# Designing a minibinder against a UPF0058 family protein

The target is a UPF0058 family protein from Natrialbaceae.

Target sequence: MKKQSLVYMHGLLVQIRNELRDCGDVPADAYGEYDERNVSPMSVHRRKGAHGEAIGLLGEGILRTIAHQRDENELEKRERPLPSRVDGWELPDQ

Starting binder sequence: DDDFLELRPAGAPDPAGAPSLRLELNGPPPDDPSYADFHLIFRDKDGEVTERIARLPLLDPDDPEEWFRQLRAEAREIVRELNQ

A model of the two together, with the target as the first chain:
Amino acid sequence: MKKQSLVYMHGLLVQIRNELRDCGDVPADAYGEYDERNVSPMSVHRRKGAHGEAIGLLGEGILRTIAHQRDENELEKRERPLPSRVDGWELPDQ
Amino acid sequence: DDDFLELRPAGAPDPAGAPSLRLELNGPPPDDPSYADFHLIFRDKDGEVTERIARLPLLDPDDPEEWFRQLRAEAREIVRELNQ
Repeated sequence: MKKQSLVYMHGLLVQIRNELRDCGDVPADAYGEYDERNVSPMSVHRRKGAHGEAIGLLGEGILRTIAHQRDENELEKRERPLPSRVDGWELPDQ
Repeated sequence: DDDFLELRPAGAPDPAGAPSLRLELNGPPPDDPSYADFHLIFRDKDGEVTERIARLPLLDPDDPEEWFRQLRAEAREIVRELNQ
């Protein structure tokens, strides 16, 4: 993969992470290894291998965050009573 | 010919039972550095797919803040679709 493409993907992934943090909970340590690498999309002087390693860590954190937030959304749906379909009438069996 | 990145949880033995995120750049970056196209494909644990295709500006080293703003706007749409 070209370095320019890695930098571009790295930038998009960072913004996805930032938005996920704003929208909901983030699992503990999802981004700790990424942060330790101290490589940002603007680290244009770093070699493409460093960007590739950072992208891998960031992507795993993003996947964990998406799964966590989707599980919370499913749990919230189960915990809320469904609105009555017609003001409390029981639904017929399909 | 296309550049892509595919991310999956570490140690997942069955791709059909694990979530994945794939990013593709559609073709090489343009000779004119105005934009790059990307294709985001998220597959959840149940095999349902969320796809998004967008055109975003390339990094302008003299104005990286505009690049980040446009990436963030796209990221908001992506996350909204992922959290449905």

All structures and outcomes here come from computer prediction, not measurement, and real binding may differ.

## The binder's helix and nearby strands

The first variant puts histidine in place of Arg8, tryptophan in place of Glu24 and aspartate in place of Leu82. Arg8 and Glu24 only graze the target, while the helix residue Leu82 rests against the target's Ile66 and makes a backbone hydrogen bond to its Arg70. Predicted affinity is far lower. Asp82 forms a salt bridge with Arg70 but gives up both earlier contacts. A charge may be a poor trade here, though the other substitutions could share the blame.

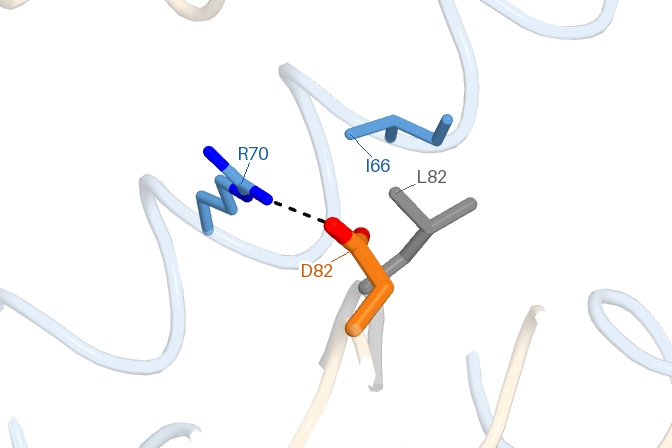
Aspartate in place of Leu82 near Ile66 and Arg70, with the old side chain gray, the new one orange and target residues blue. Only one of the repeated predictions is pictured each time, with dashes for its possible hydrogen bonds; some don't hold up in repeat predictions, and the text doesn't count them.

Next come tryptophan in place of Phe4, threonine in place of Phe68 and leucine in place of Asn83. Phe4 is peripheral, Phe68 lies against the target's Met42, and Asn83 hydrogen-bonds to its Gln69 and, through the backbone, Asn73. This variant is predicted to bind more tightly and becomes the reference. Leu83 keeps the backbone bond and nestles against the target's Cys23 and Gln69. With Trp4 and Thr68 making little contact, this nonpolar fit is a plausible but unisolated cause.

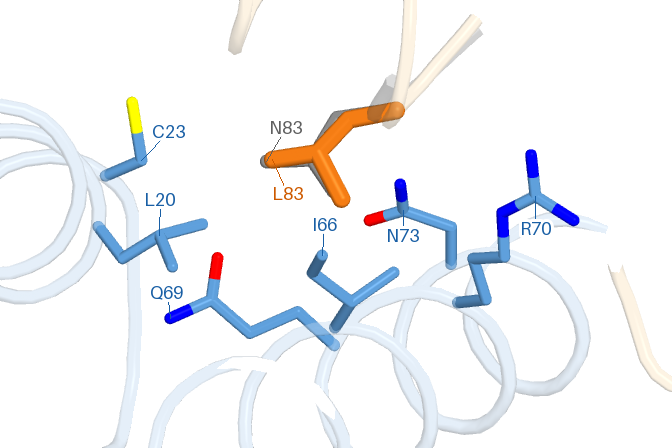
Leucine in place of Asn83, with the target's Cys23, Gln69 and Asn73.

Valine in place of Phe42 is paired with glycine in place of Leu83. The Phe42 ring, on the third strand, covers the target's Leu63, Ile66 and Arg70, and Leu83 sits by its Cys23 and Gln69. The pair is expected to hurt. Val42 just brushes Ile66 and Gly83 holds no lasting contact, so lost packing at either site could be responsible.

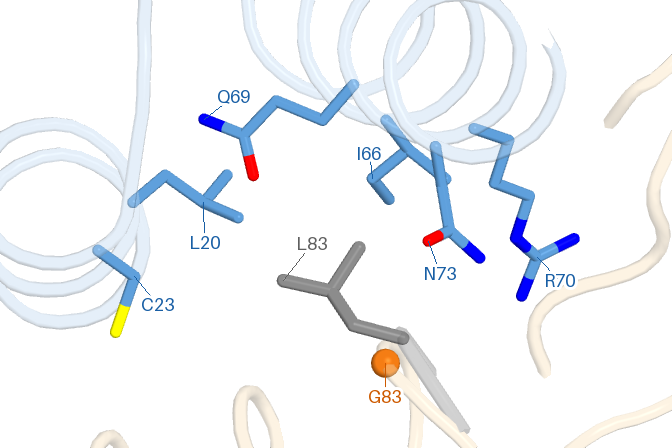
Glycine in place of Leu83, with the target's Cys23, Gln69 and Asn73.

## Along the target's first helix

Another variant has tyrosine in place of Leu5 and leucine in place of Phe38. Both are strand positions: Leu5 touches the target's Met1, Met9 and Ile55, and Phe38 its Leu12. Predicted affinity falls. Tyr5 hydrogen-bonds to the backbone of the target's Gly52 but leaves Met9, which Leu38 now reaches. Tyrosine may be too bulky, or the ring at 38 may be missed.

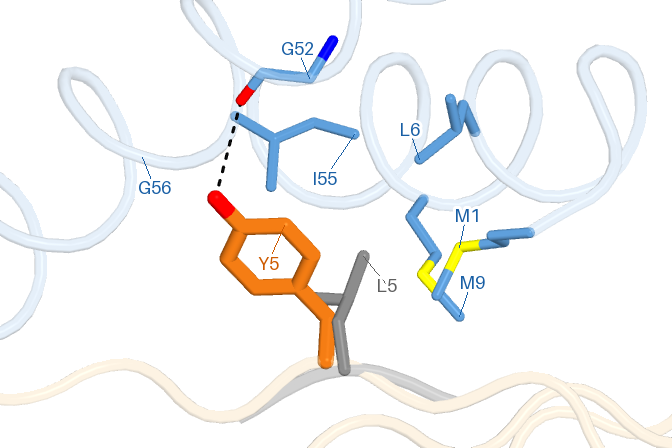
Tyrosine in place of Leu5, with the target's Met1, Met9, Gly52 and Ile55.

On the binder's helix, methionine goes in place of Ala75 and alanine in place of Leu82. Ala75 faces the target's Gln15 and Ile16, and Leu82 makes its backbone bond to Arg70. The combination is predicted to be very damaging. Met75 extends to the target's Leu12 and Ala82 keeps the bond, yet the binder's Phe42 and Trp67 lose contacts. A long side chain at 75 may crowd the interface, or the binder may need leucine's bulk at 82.

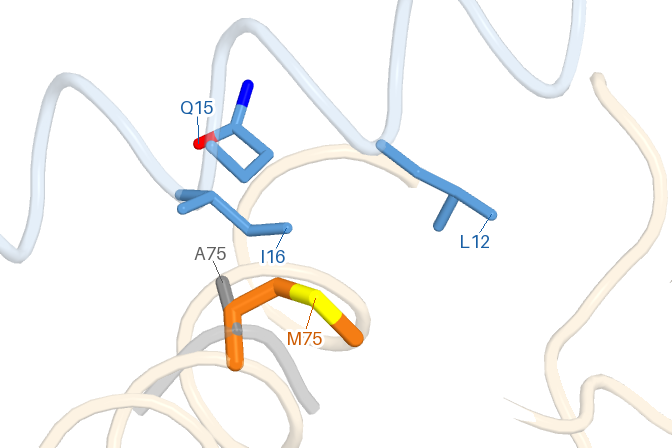
Methionine in place of Ala75, with the target's Leu12, Gln15 and Ile16.

## The second, third and fourth strands

The following variant carries glycine in place of Asp44, which forms a salt bridge with the target's Arg70, and proline in place of Leu56, which skims its Leu12. It is predicted to bind more weakly. Pro56 meets the target's Tyr8, and the binder's Glu48 takes over the salt bridge. Glycine and proline both tend to destabilize strands, which may outweigh these contacts.

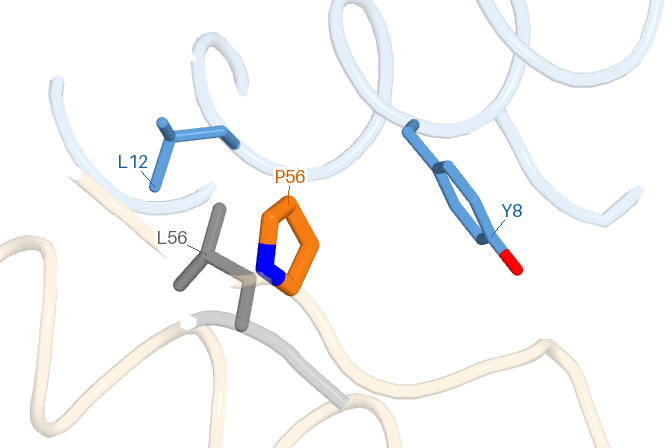
Proline in place of Leu56, with the target's Tyr8 and Leu12.

Glutamine in place of Glu24 removes a charge from a residue in only slight contact with the target's Met9. The substitution is predicted to be tolerated, with little change, and the reference stays. Gln24 is just as peripheral, suggesting that the charge matters little.

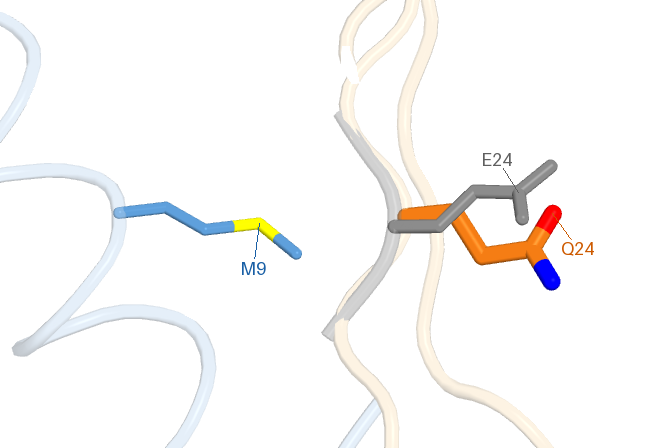
Glutamine in place of Glu24, with the target's Met9.

## The first strand, third strand and loops

Valine in place of Leu5 shortens the side chain that meets the target's Met1, Met9 and Ile55. This is expected to help, and it is carried forward. Val5 keeps only Met9, so the contacts do not explain the gain. Valine's preference for strands may contribute.

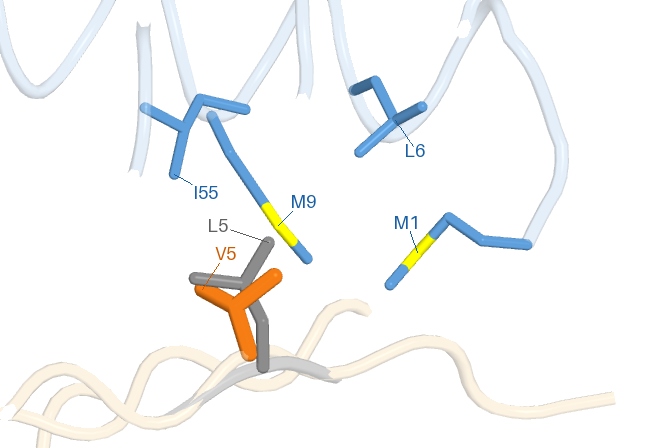
Valine in place of Leu5, with the target's Met1, Met9 and Ile55.

Tyrosine in place of Phe42 arrives with phenylalanine in place of Leu59. Phe42 spans the target's Leu63, Ile66 and Arg70, while Leu59, in a loop, touches its Met42. Predicted affinity is higher, and both substitutions join the reference. Tyr42 keeps the same partners, and Phe59 adds the target's Val7 and Val44. The larger side chain at 59 seems to cover more of this hydrophobic patch, though the variant cannot apportion credit.

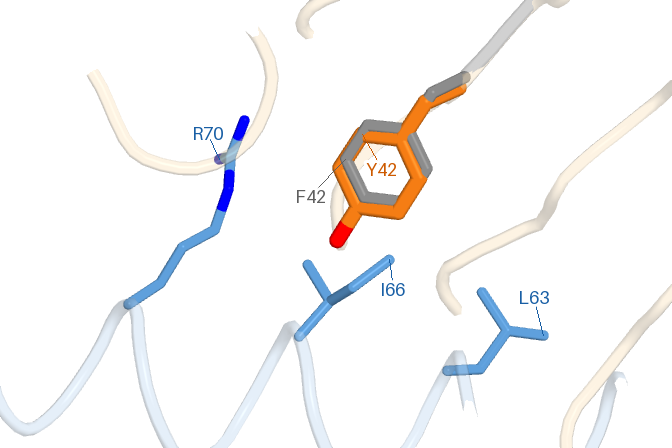
Tyrosine in place of Phe42, with the target's Leu63, Ile66 and Arg70.

Phenylalanine in place of Pro64 alters a residue early in the binder's helix that leans on the target's Met42. Weaker binding is predicted. Phe64 reaches only that same partner, and the binder's Ala36 loses a backbone hydrogen bond to the target's Tyr8. Proline's rigidity may help position this end of the helix.

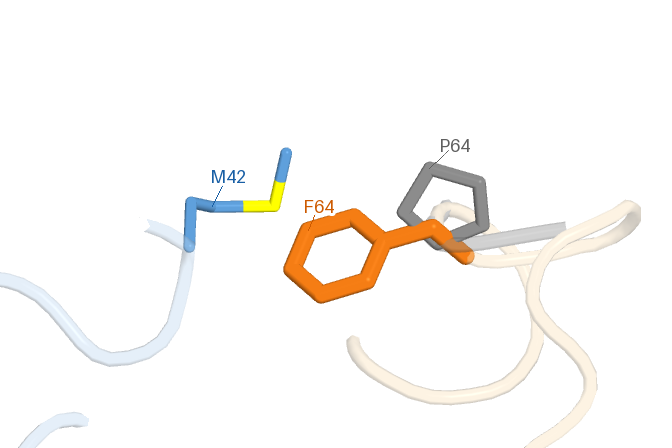
Phenylalanine in place of Pro64, with the target's Met42.

## Around the target's Tyr8, Leu12 and Leu13

Alanine in place of Phe38 removes a ring that lies against the target's Tyr8 and Leu12. The change is predicted to be damaging. Ala38 hardly reaches Leu12, and the binder's Ala36 lets go of Tyr8. The ring probably fills space that a methyl group cannot.

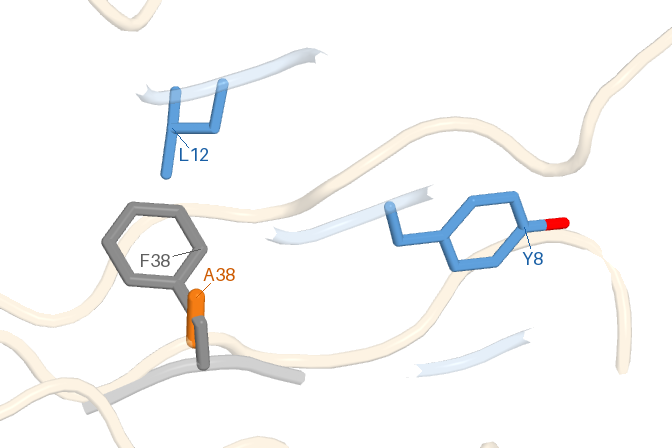
Alanine in place of Phe38, with the target's Tyr8 and Leu12.

One variant combines phenylalanine in place of Leu7, leucine in place of Phe59 and phenylalanine in place of Leu71. On the target, Leu7 contacts Leu13, Ile55 and Gly59; Phe59 contacts Val7, Met42 and Val44; and Leu71 contacts Gly11, Leu12 and Gln15. Predicted affinity drops sharply. Phe7 keeps its partners, Phe71 loses Gln15, and Leu59 abandons its patch for Tyr8. The uncovered patch may matter, as may forcing rings against target glycines, where the chains approach closely.

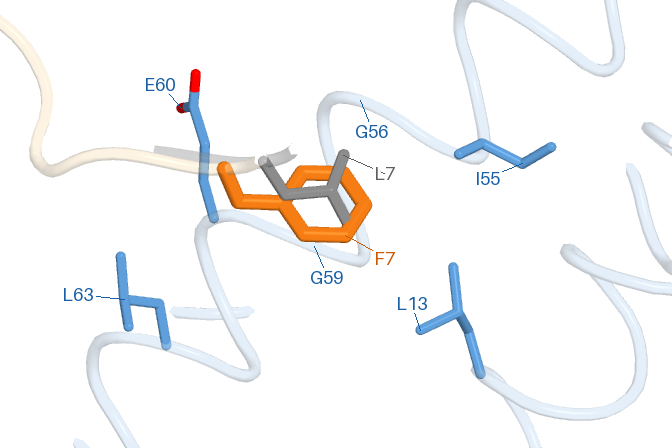
Phenylalanine in place of Leu7, with the target's Leu13, Ile55 and Gly59.

Histidine in place of Leu23 comes with tyrosine in place of Asp37. From the second strand, Leu23 presses on the target's Met9 and Leu13, whereas Asp37 is at the fringe of its Tyr8. Together they are expected to hurt considerably. His23 loses Leu13, and Tyr37 finds no steady partner. A polar ring on this hydrophobic surface is the likelier cause, though it is not tested alone.

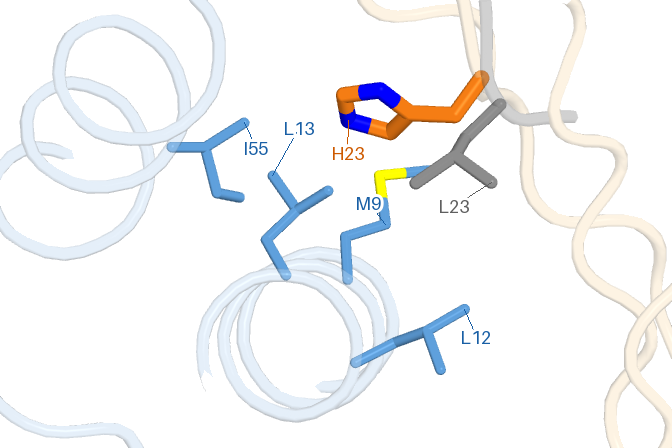
Histidine in place of Leu23, with the target's Met9 and Leu13.

Isoleucine in place of Leu58 reshapes a loop residue that sits against the target's Gln4 and Tyr8. This variant is predicted to bind more weakly. Ile58 loses Tyr8 and scarcely meets Gln4. Branching closer to the backbone apparently denies it leucine's fit.

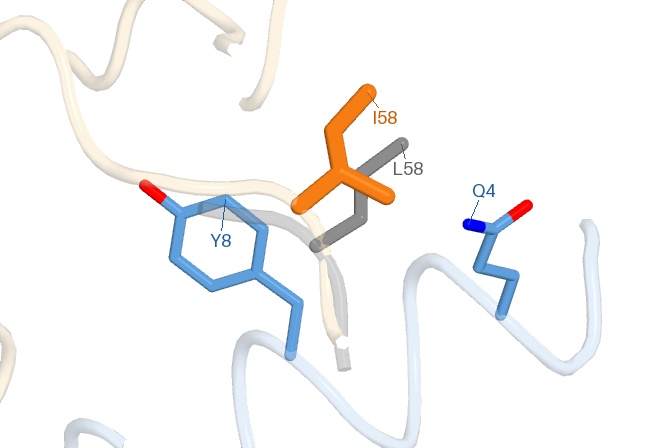
Isoleucine in place of Leu58, with the target's Gln4 and Tyr8.

## Beside the target's Leu63

Alanine in place of Pro9 changes a loop residue that makes only glancing contact with the target's Leu63. Predicted affinity is lower. Ala9 touches just as lightly, so local contacts offer no explanation, although a more flexible loop might.

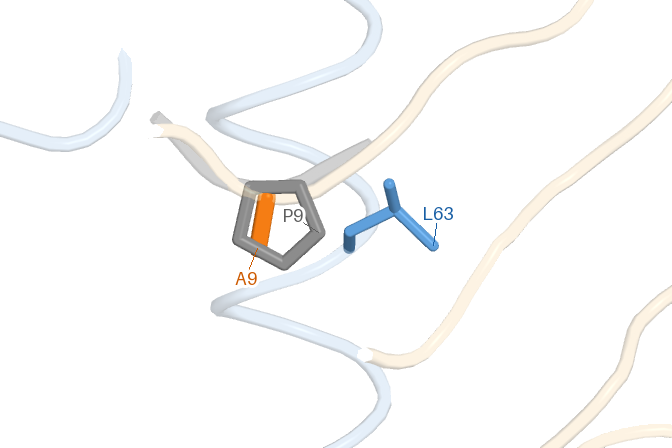
Alanine in place of Pro9, with the target's Leu63.

Phenylalanine in place of Tyr42 strips the hydroxyl from the ring lying across the target's Leu63, Ile66 and Arg70. That is expected to hurt. Phe42 has the same partners, so the contacts leave the reason unclear. The comparison does show that tyrosine's hydroxyl is predicted to be advantageous in its own right.

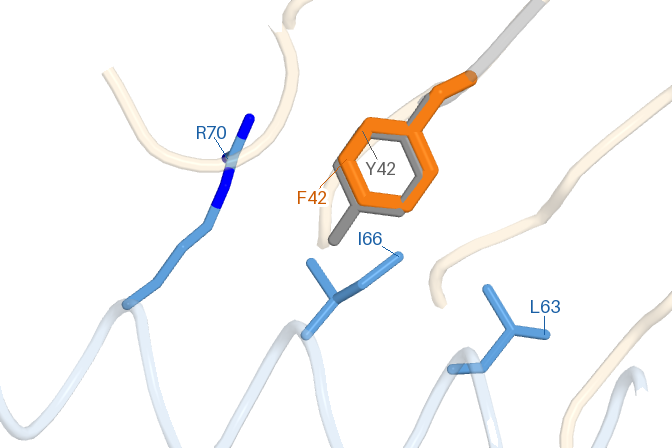
Phenylalanine in place of Tyr42, with the target's Leu63, Ile66 and Arg70.

## What this target wants from a binder

The best design carries Trp4, Val5, Tyr42, Phe59, Thr68 and Leu83. It has a confidently modelled interface and is predicted to bind far more tightly than the starting design.

Final binder sequence: DDDWVELRPAGAPDPAGAPSLRLELNGPPPDDPSYADFHLIYRDKDGEVTERIARLPLFDPDDPEEWTRQLRAEAREIVRELLQ

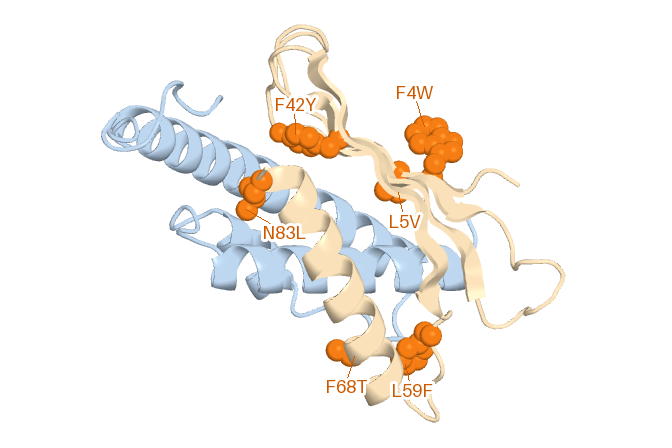
The final complex, with the target pale blue, the binder pale orange and side chains that differ from the start as orange spheres.

The predictions favor hydrophobic side chains of well-matched shape. The binder's Val5, Leu7, Leu23 and Leu25 together cover the target's Met9, Leu13 and Ile55, while Phe38 and Leu58 hold its Tyr8. Single substitutions support valine over leucine at 5, phenylalanine over alanine at 38, tyrosine over phenylalanine at 42 and leucine over isoleucine at 58, as well as keeping Pro9 and Pro64.

Combined substitutions point, less certainly, to an aromatic ring at 59 for the target's Val7, Met42 and Val44, and to leucine at 83 beside its Cys23. The binder's Trp67, Leu71, Ala75 and Val79 line the target's first helix. Salt bridges, not tested alone, join the binder's Arg72 and Arg76 to the target's Glu19, and its Asp44 to the target's Arg70.

The predictions argue against shrinking the rings at 38 and 42. They also suggest caution with polar residues at 23 and 82, extra bulk at 5, 7, 71 and 75, and glycine or proline in strands. A new hydrogen bond or salt bridge is no guarantee of higher predicted affinity when it comes at the cost of packing.